# Nanobody mutations at the interface with RecX

The target is the regulatory protein RecX from Vibrio cholerae serotype O1.

Target sequence: MSFDLATCRQSALQLLSRRDHSEYELHQKLALKGHPTEVIDEVVKYVLELGYLSDARYAASQARQIVHKGYGEQRLRQQLKEKRVAEEVIEQALAEQTIDWFELAKEVAHKKFKSGISHERSQYAKQVRYLQYRGFNFEQIRYALQASESDE

Starting nanobody, numbered sequentially rather than by an antibody scheme: QLQLVESGGGLVQAGGSLRLSCTASGSVVRMGWFRQGPGKEREFVAYIRWFPVITYYADSVKGRFTISRDNAKNTLYLQMNSLKSEDTAVYYCAAREPGEVLSLVWGKGTRVTVSS

This is the structural model for those sequences.
């Protein structure tokens, strides 16, 4: 059976109708469906021109999902790099989303540690490891575990 | 209710400069500028986080615009140099209140017109 342009185009549109993809991810999924590379390249160009495919929009969509799941900036950056989103695109998308990773880390910490943030050394270390696991960086963790303005 | 008061907009010739100001009535963790040109979507220009201090600029304004703050006055500044006709837009101040991750408070905007 021939994998022609129309069949590949329909496959791409079906994938994109469900969610945004990175250019790399769409290309890989079409290749796994058996479409020839030269056909895939033409279809990717087509959906880019229509505005249905955008690495920047994909990055923005993933950022919102990460925030809803309570994961940190490092987790998001790793996921975007795995989908071959260019570093410049990542940086621009993150700036445009205006996500406050420091406030998110604080929100996540307060939700997890409902009895309060402990500054006792062994408990503090456990809190740090939890937030590191969620993908927050050291400055964000320090901010999240600092006493609030109420400590003054 | 956090309130933002913008000033500094106006008419300027290409190659000229303007300085925008935005004063916040209460606590903020970051402030920034967006703009909306005629018939265009609102777009990010620059922001600065209060603590820790972090700045970002849109590529279209890097090297020409400088964002800064005056903590004592709770005021954000945008120094706009080497202005181009493409910079013509309504400029909006936006701020993040403590505890907010995604929500922004918006100013009413100040118009900048760059004549050629």
């Amino acid at each position: 059976m021939s994998f022609d342009l129309a069949t590949c185009r329909q496959s791409a549109l079906q994938l994109l109708s469900r969610r945004d993809h990175s250019e790399y991810e769409l290309h890989q999924k079409l290749a796994l469906k058996g479409h020839p590379t030269e056909v895939i390249d033409e279809v990717v160009k087509y959906v880019l021109e229509l505005g249905y495919l955008s690495d920047a929009r994909y990055a923005a969509s993933q950022a919102r999902q990460i925030v809803h799941k309570g994961y940190g900036e490092q987790r998001l950056r790793q996921q975007l790099k795995e989908k071959r989103v260019a570093e410049e695109v990542i940086e621009q998308a993150l700036a445009e989303q205006t996500i406050d990773w420091f406030e998110l880390a604080k929100e996540v910490a307060h939700k997890k540690f409902k009895s309060g943030i402990s500054h006792e050394r062994s408990q503090y270390a456990k809190q740090v490891r939890y937030l590191q696991y969620r993908g927050f960086n050291f400055e964000q963790i320090r901010y999240a575990l600092q006493a609030s303005e109420s400590d003054e | 209710q956090l309130q933002l008061v913008e000033s500094g907009g106006g008419l300027v010739q290409a190659g000229g400069s303007l300085r925008l100001s935005c004063t916040a009535s209460g606590s903020v963790v970051r402030m920034g500028w967006f703009r909306q040109g005629p018939g265009k979507e609102r777009e990010f220009v620059a922001y600065i986080r209060w603590f820790p201090v972090i700045t970002y600029y849109a590529d279209s304004v890097k090297g020409r615009f400088t964002i800064s703050r005056d903590n004592a006055k709770n005021t954000l500044y945008l120094q706009m140099n080497s202005l181009k006709s493409e910079d013509t837009a309504v400029y909006y101040c936006a701020a993040r209140e403590p505890g907010e991750v995604l929500s922004l408070v918006w100013g009413k905007g100040t118009r900048v017109t760059v004549s050629s």

Every structure and binding outcome here is a computed prediction, with no measurement behind it.

## The CDR1 and CDR2 side of the interface

Trial 1 introduces I54F in CDR2, which is expected to hurt, so the starting design remains the running best. Binder I54 rests against target F102, whereas the mutant cannot be placed reliably on RecX. The ring may be too bulky for this spot, but there are no dependable new contacts to test that idea.

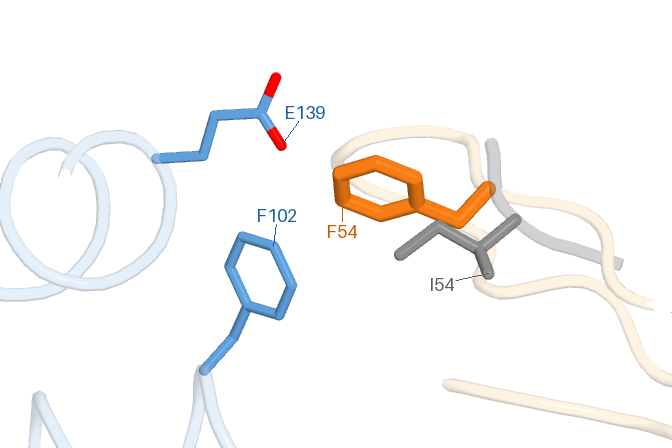
Binder I54F beside target F102 and E139, with the old side chain in gray, the new one in orange and target residues in blue. The close-ups each come from a single predicted structure, whose polar contacts are dashed; the text goes by what most predictions agree on, which may be fewer bonds.

Trial 2, R30F in CDR1, is expected to help and becomes the running best. The arginine hydrogen-bonds to the backbone of target loop residues T98 and I99, while phenylalanine keeps only the packing against T98. Binder Y47 also meets T98, and binder G99 loses its backbone hydrogen bond to target E103. Nonpolar cover of T98 may be worth more than hydrogen bonds from a long, flexible side chain.

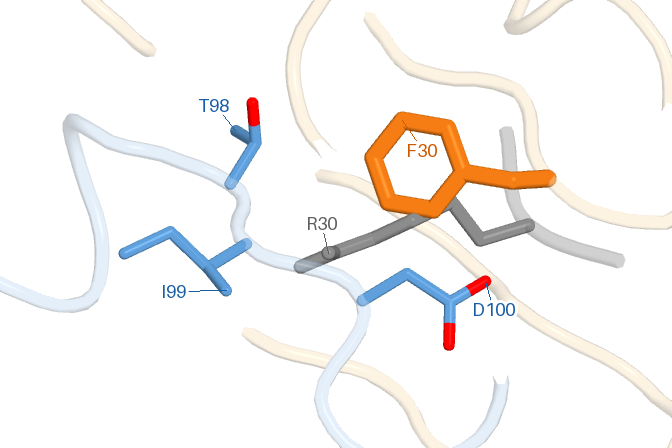
Binder R30F with target T98, I99 and D100.

In trial 3, F51S/I54S in CDR2 is expected to make little difference and is not kept. Binder F51 only grazes target Y143 and binder I54 lies against target F102, while neither serine holds a contact. Elsewhere, binder Y56 gains a hydrogen bond to target Q92, and binder F44 leaves target A95 and T98. The gains and losses may roughly cancel.

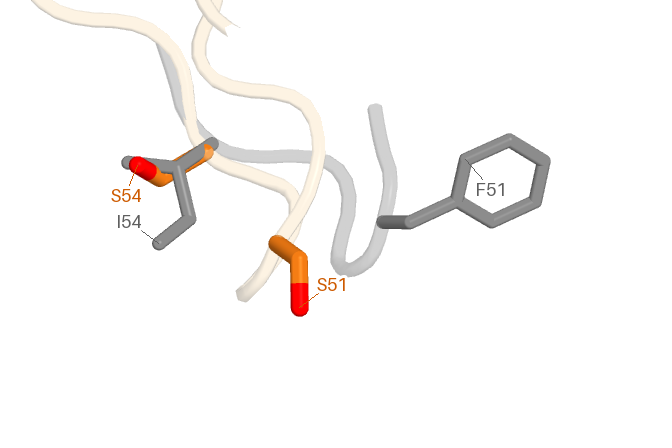
Binder F51S/I54S, with the old binder laid onto the new pose and no target residue near enough to draw.

Trial 4 combines V29S/T55I, a pair expected to help greatly, and both mutations are carried forward. In CDR1, V29 has no stable contact and S29 just brushes target D100. Binder position 55, at the end of CDR2, has no lasting contact before or after, and binder F44 loses its packing on target T98. These contacts do not explain the gain, and neither mutation can be credited alone.

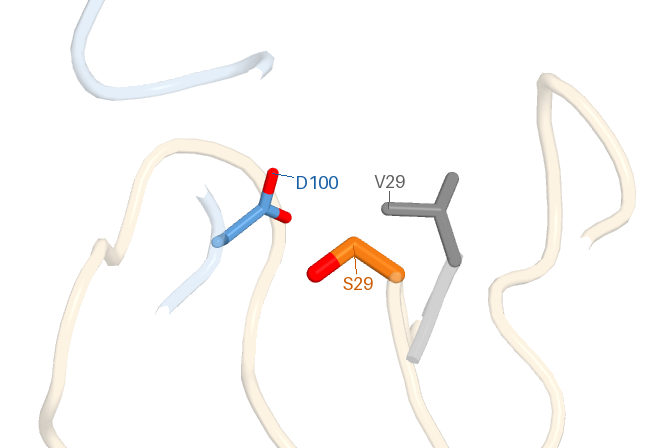
Binder V29S near target D100.

## CDR3 and its neighbors along the target loop

Trial 5 makes F30L/V101L, which is expected to hurt badly and is dropped. Binder L30 still lies against target T98. In CDR3, L101 retains both valine's backbone hydrogen bond to target D100 and its packing against E103 and L104 in the target helix that follows. With so little changed, the contacts neither account for the loss nor show which mutation causes it.

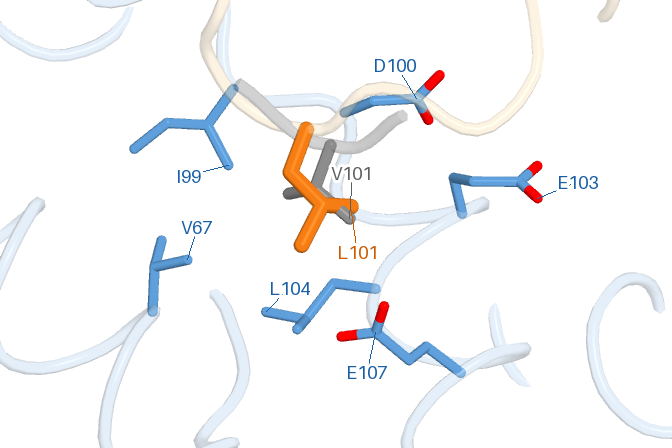
Binder V101L among target V67, D100, E103 and L104.

For V101M alone, in trial 6, the expectation is that it hurts greatly, and valine stays. Methionine preserves the old contacts and reaches target E107. Elsewhere, binder R96 and L104 settle against target T98 as binder Y47 leaves it, and binder Y56 parts from target A95. A longer side chain may shift the nanobody out of a fit that suits compact, beta-branched valine.

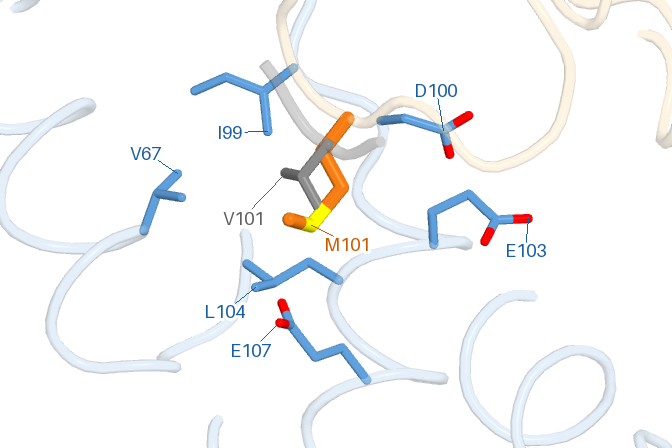
Binder V101M with target D100, E103, L104 and E107.

The S29H/L104Q pair of trial 7 is expected to hurt and is set aside. Both original residues lie at the fringe of the interface. Binder H29 now hydrogen-bonds to target E103 and binder Q104 to target T98, while binder Y56 loses target A95. New hydrogen bonds need not be a net gain, perhaps because polar groups must give up water to form them.

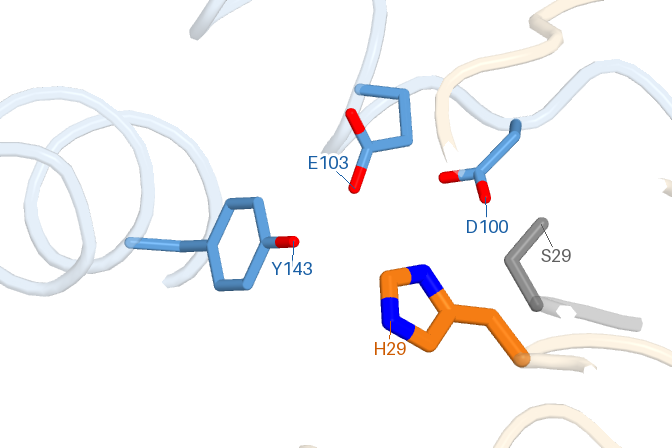
Binder S29H with target D100, E103 and Y143.

Trial 8 introduces F30Q/V101R, expected to hurt severely, and the running best stands. Binder F30 covers target T98 and binder V101 sits against target E103 and L104, but the mutant has no trustworthy placement. Exchanging these nonpolar side chains for polar or charged ones plausibly spoils the packing, even with acidic target residues near the arginine.

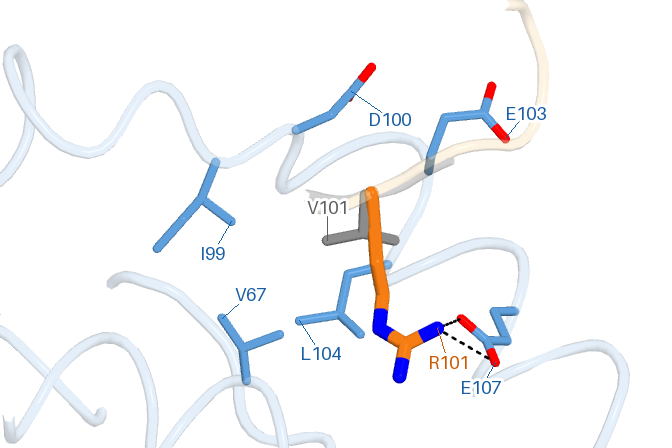
Binder V101R with target D100, E103, L104 and E107.

I54T/V101P, in trial 9, is also expected to hurt severely and is rejected. Its binding geometry is too uncertain to read. Threonine offers target F102 less nonpolar surface, and proline lacks an amide hydrogen and restricts the backbone, which could disrupt the pairing of binder position 101 with target D100.

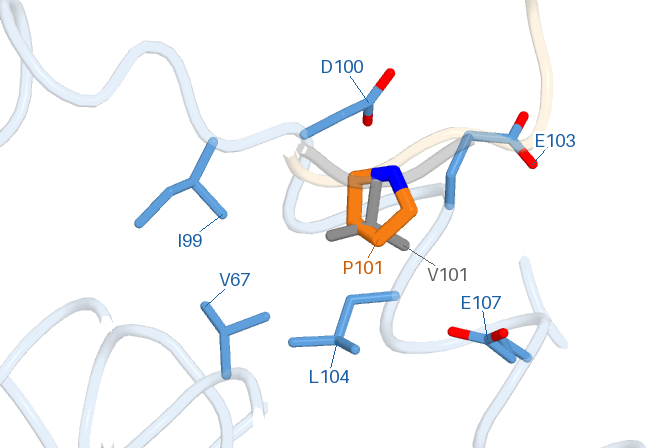
Binder V101P with target I99, D100, E103 and L104.

Trial 10 tests R96L/V101P, which is expected to hurt greatly and leaves the running best unchanged. Again, no reliable complex emerges. Binder R96, in CDR3, hydrogen-bonds to the backbone and side chain of target T98, which a leucine side chain cannot do. Together, the mutations probably weaken the hold of CDR3 on the target loop.

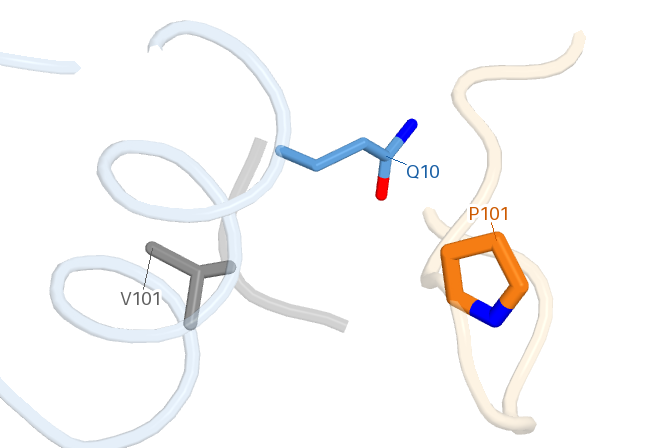
Binder V101P with target Q10, the old binder laid onto the new pose.

Trial 11 tests F30L/R96K, which is expected to help and gives a new running best. Binder L30 gives up steady contact with target T98. Binder K96 keeps the hydrogen bond to the T98 backbone, loses the one to its side chain, and lies against target T98 and D100. Lysine may fit this loop more closely while preserving the positive charge, although its effect is not isolated. The presence of F30L here also suggests, without proving, that V101L is the liability in trial 5.

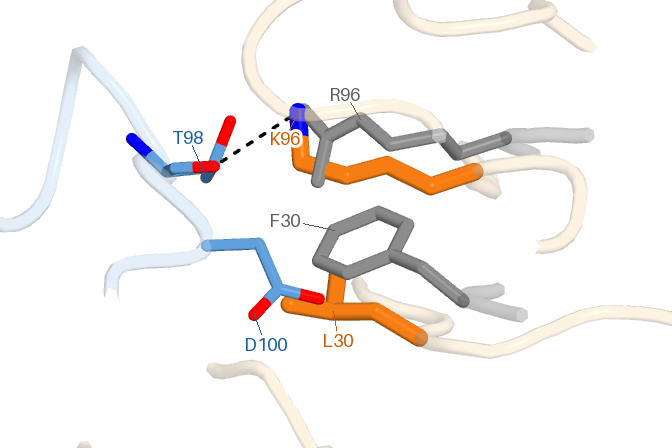
Binder F30L/R96K with target T98 and D100.

## The acidic patch around target D100 and E103

In trial 12, R49V at the start of CDR2 is expected to hurt greatly, so arginine is retained. Binder R49 forms salt bridges with target D100 and E103 and leans on D100 and F102. Valine, short and uncharged, holds none of these contacts. Binder P52 also loses target Y143 and binder I54 loses target F102, suggesting that the arginine helps seat the rest of CDR2.

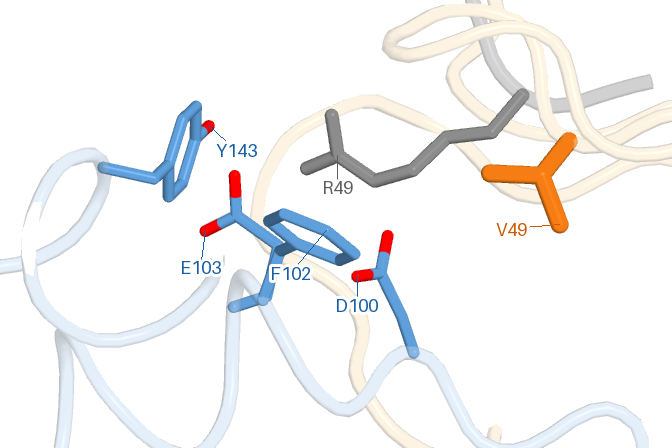
Binder R49V with target D100, F102, E103 and Y143.

Trial 13 brings F51N/V101P, which is expected to hurt and is not adopted. Binder N51 skims target Y143 much as phenylalanine does. Binder P101 touches target V67 and L104 but loses the backbone hydrogen bond to D100 and the packing on E103. This supports the proposed cost of proline in trials 9 and 10, and a new hydrogen bond from binder S29 to target D100 apparently does not compensate.

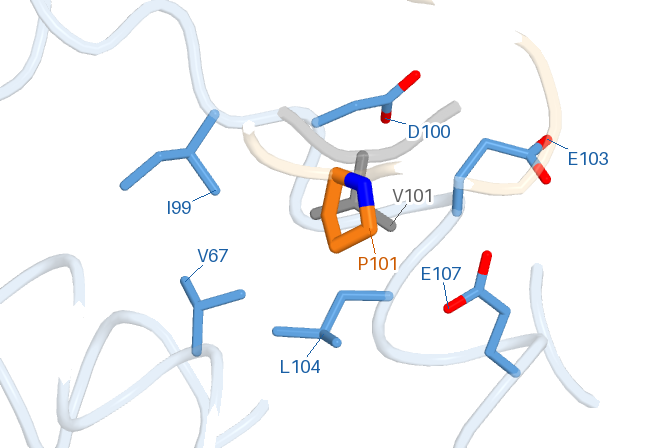
Binder V101P with target V67, D100, E103 and L104.

R49M, the mutation of trial 14, is expected to hurt, and the running best holds. Methionine still lies against target D100 but forms no salt bridges and loses target F102. Binder P52 and I54 again come away from target Y143 and F102, respectively, although binder F51 closes in on Y143. The penalty is milder than with valine, so length may recover part of what arginine provides.

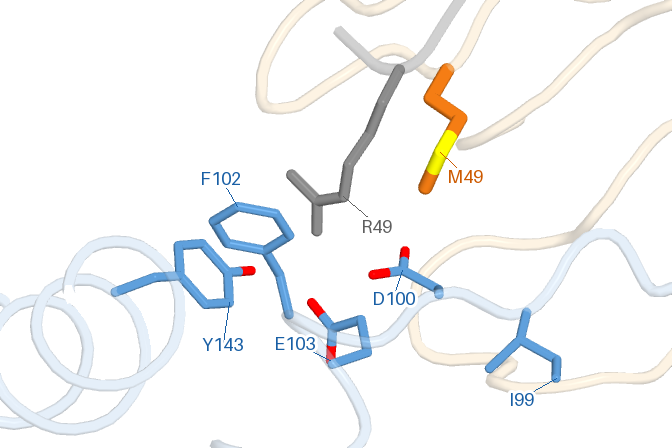
Binder R49M with target D100, F102, E103 and Y143.

Trial 15 restores two starting residues through S29V/K96R, a change expected to hurt greatly, so S29 and K96 stay. Binder V29 grazes target D100 just as serine does. Binder R96 regains its hydrogen bond to the target T98 side chain but lacks lysine's packing, and framework residues F34 and F44 of the binder lose target T98 and A95, respectively. Looser packing may underlie the loss, though the two reversions cannot be separated.

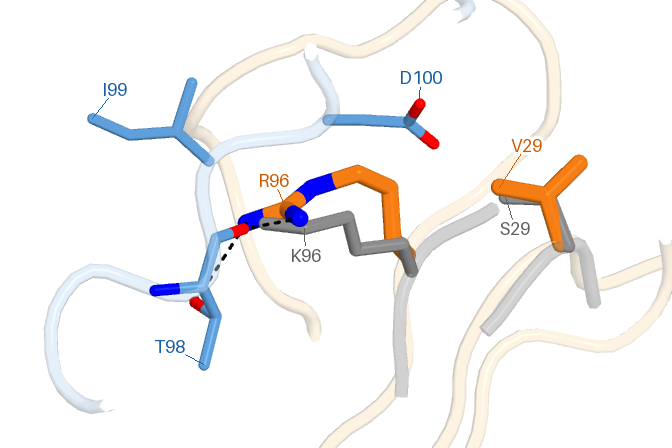
Binder S29V/K96R with target T98, I99 and D100.

With G99Y/L104Y in CDR3, trial 16 is expected to hurt badly, and the pair is discarded. Binder Y99, like glycine, hardly reaches target E103, while binder Y104 turns a glancing contact with target T98 into packing and a hydrogen bond. However, binder F34 loses T98, binder F44 loses target A95 and E96, and binder E41 comes close to the like charge of E96. The added bulk may displace the framework from its seat.

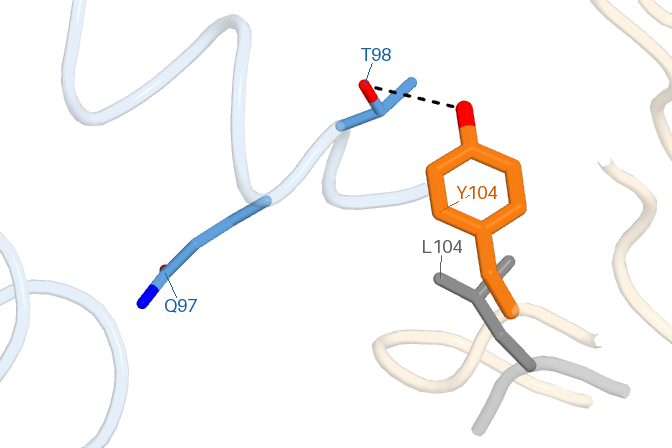
Binder L104Y with target Q97 and T98.

Trial 17 substitutes R49H, which is expected to hurt greatly and is not kept. Histidine maintains packing against target D100 and F102 and hydrogen-bonds to D100, but the salt bridges to D100 and E103 disappear. It is shorter than arginine and mostly uncharged at neutral pH. Since valine, methionine and histidine all fall short, this position probably needs both reach and positive charge.

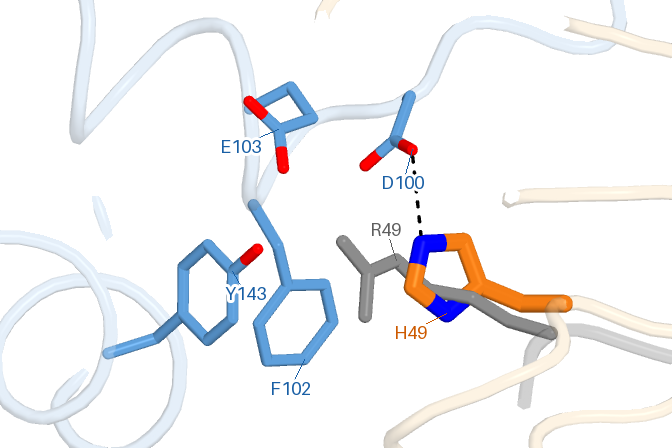
Binder R49H with target D100, F102, E103 and Y143.

In trial 18, E100Y in CDR3 is expected to hurt slightly, and glutamate remains. Either side chain makes only marginal contact with target D100 and E103, so removing a negative charge here brings no evident reward. The small loss may be indirect: despite some new contacts elsewhere, binder K96 stops packing against target T98 and binder P52 leaves target Y143.

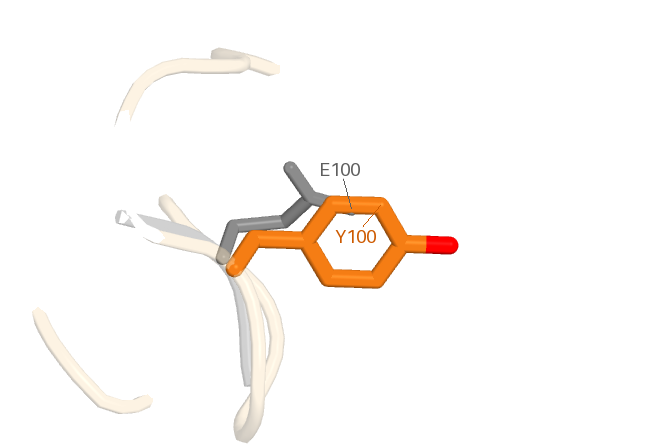
Binder E100Y, with no target residue near enough to draw.

## The interface as a whole

The best design overall is that of trial 11, which carries V29S/R30L/T55I/R96K relative to the start. Together these mutations are expected to help greatly, and the interface is predicted with moderate confidence.

Final nanobody: QLQLVESGGGLVQAGGSLRLSCTASGSVSLMGWFRQGPGKEREFVAYIRWFPVIIYYADSVKGRFTISRDNAKNTLYLQMNSLKSEDTAVYYCAAKEPGEVLSLVWGKGTRVTVSS

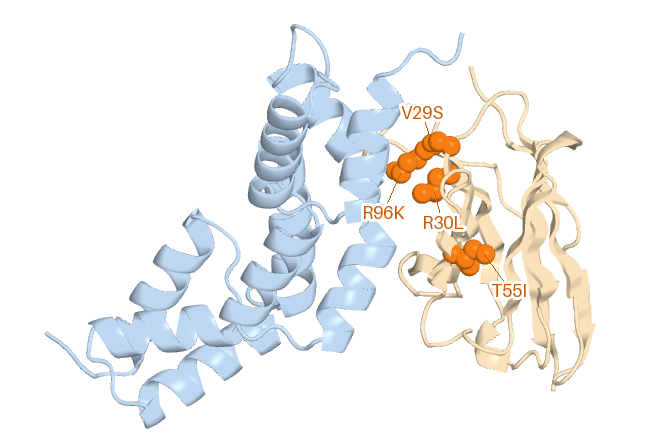
The final complex, with the target in pale blue, the binder in pale orange and side chains that differ from the start as orange spheres.

The predictions favor a binder that grips the target loop from T98 to D100 and the helices on either side. Binder position 49 calls for a long, positive side chain, with arginine bridging target D100 and E103. Binder position 101 is best served by valine, whose backbone pairs with target D100 while its side chain fits against target E103 and L104. Lysine at binder position 96 lies along the loop and is favored in combination with L30, just as S29 is favored together with I55.

Nonpolar and aromatic binder residues surround this center: F34 on target T98, F44 and Y56 on target A95, P52 and I54 on target F102, and L102 on target V67. Of these, only I54 is varied, and it tolerates serine alongside F51S but not phenylalanine. The predictions disfavor neutral replacements for binder R49, longer side chains or proline at position 101, and paired tyrosines at 99 and 104. They also give little reason to add hydrogen bonds at the rim when existing packing is lost in exchange.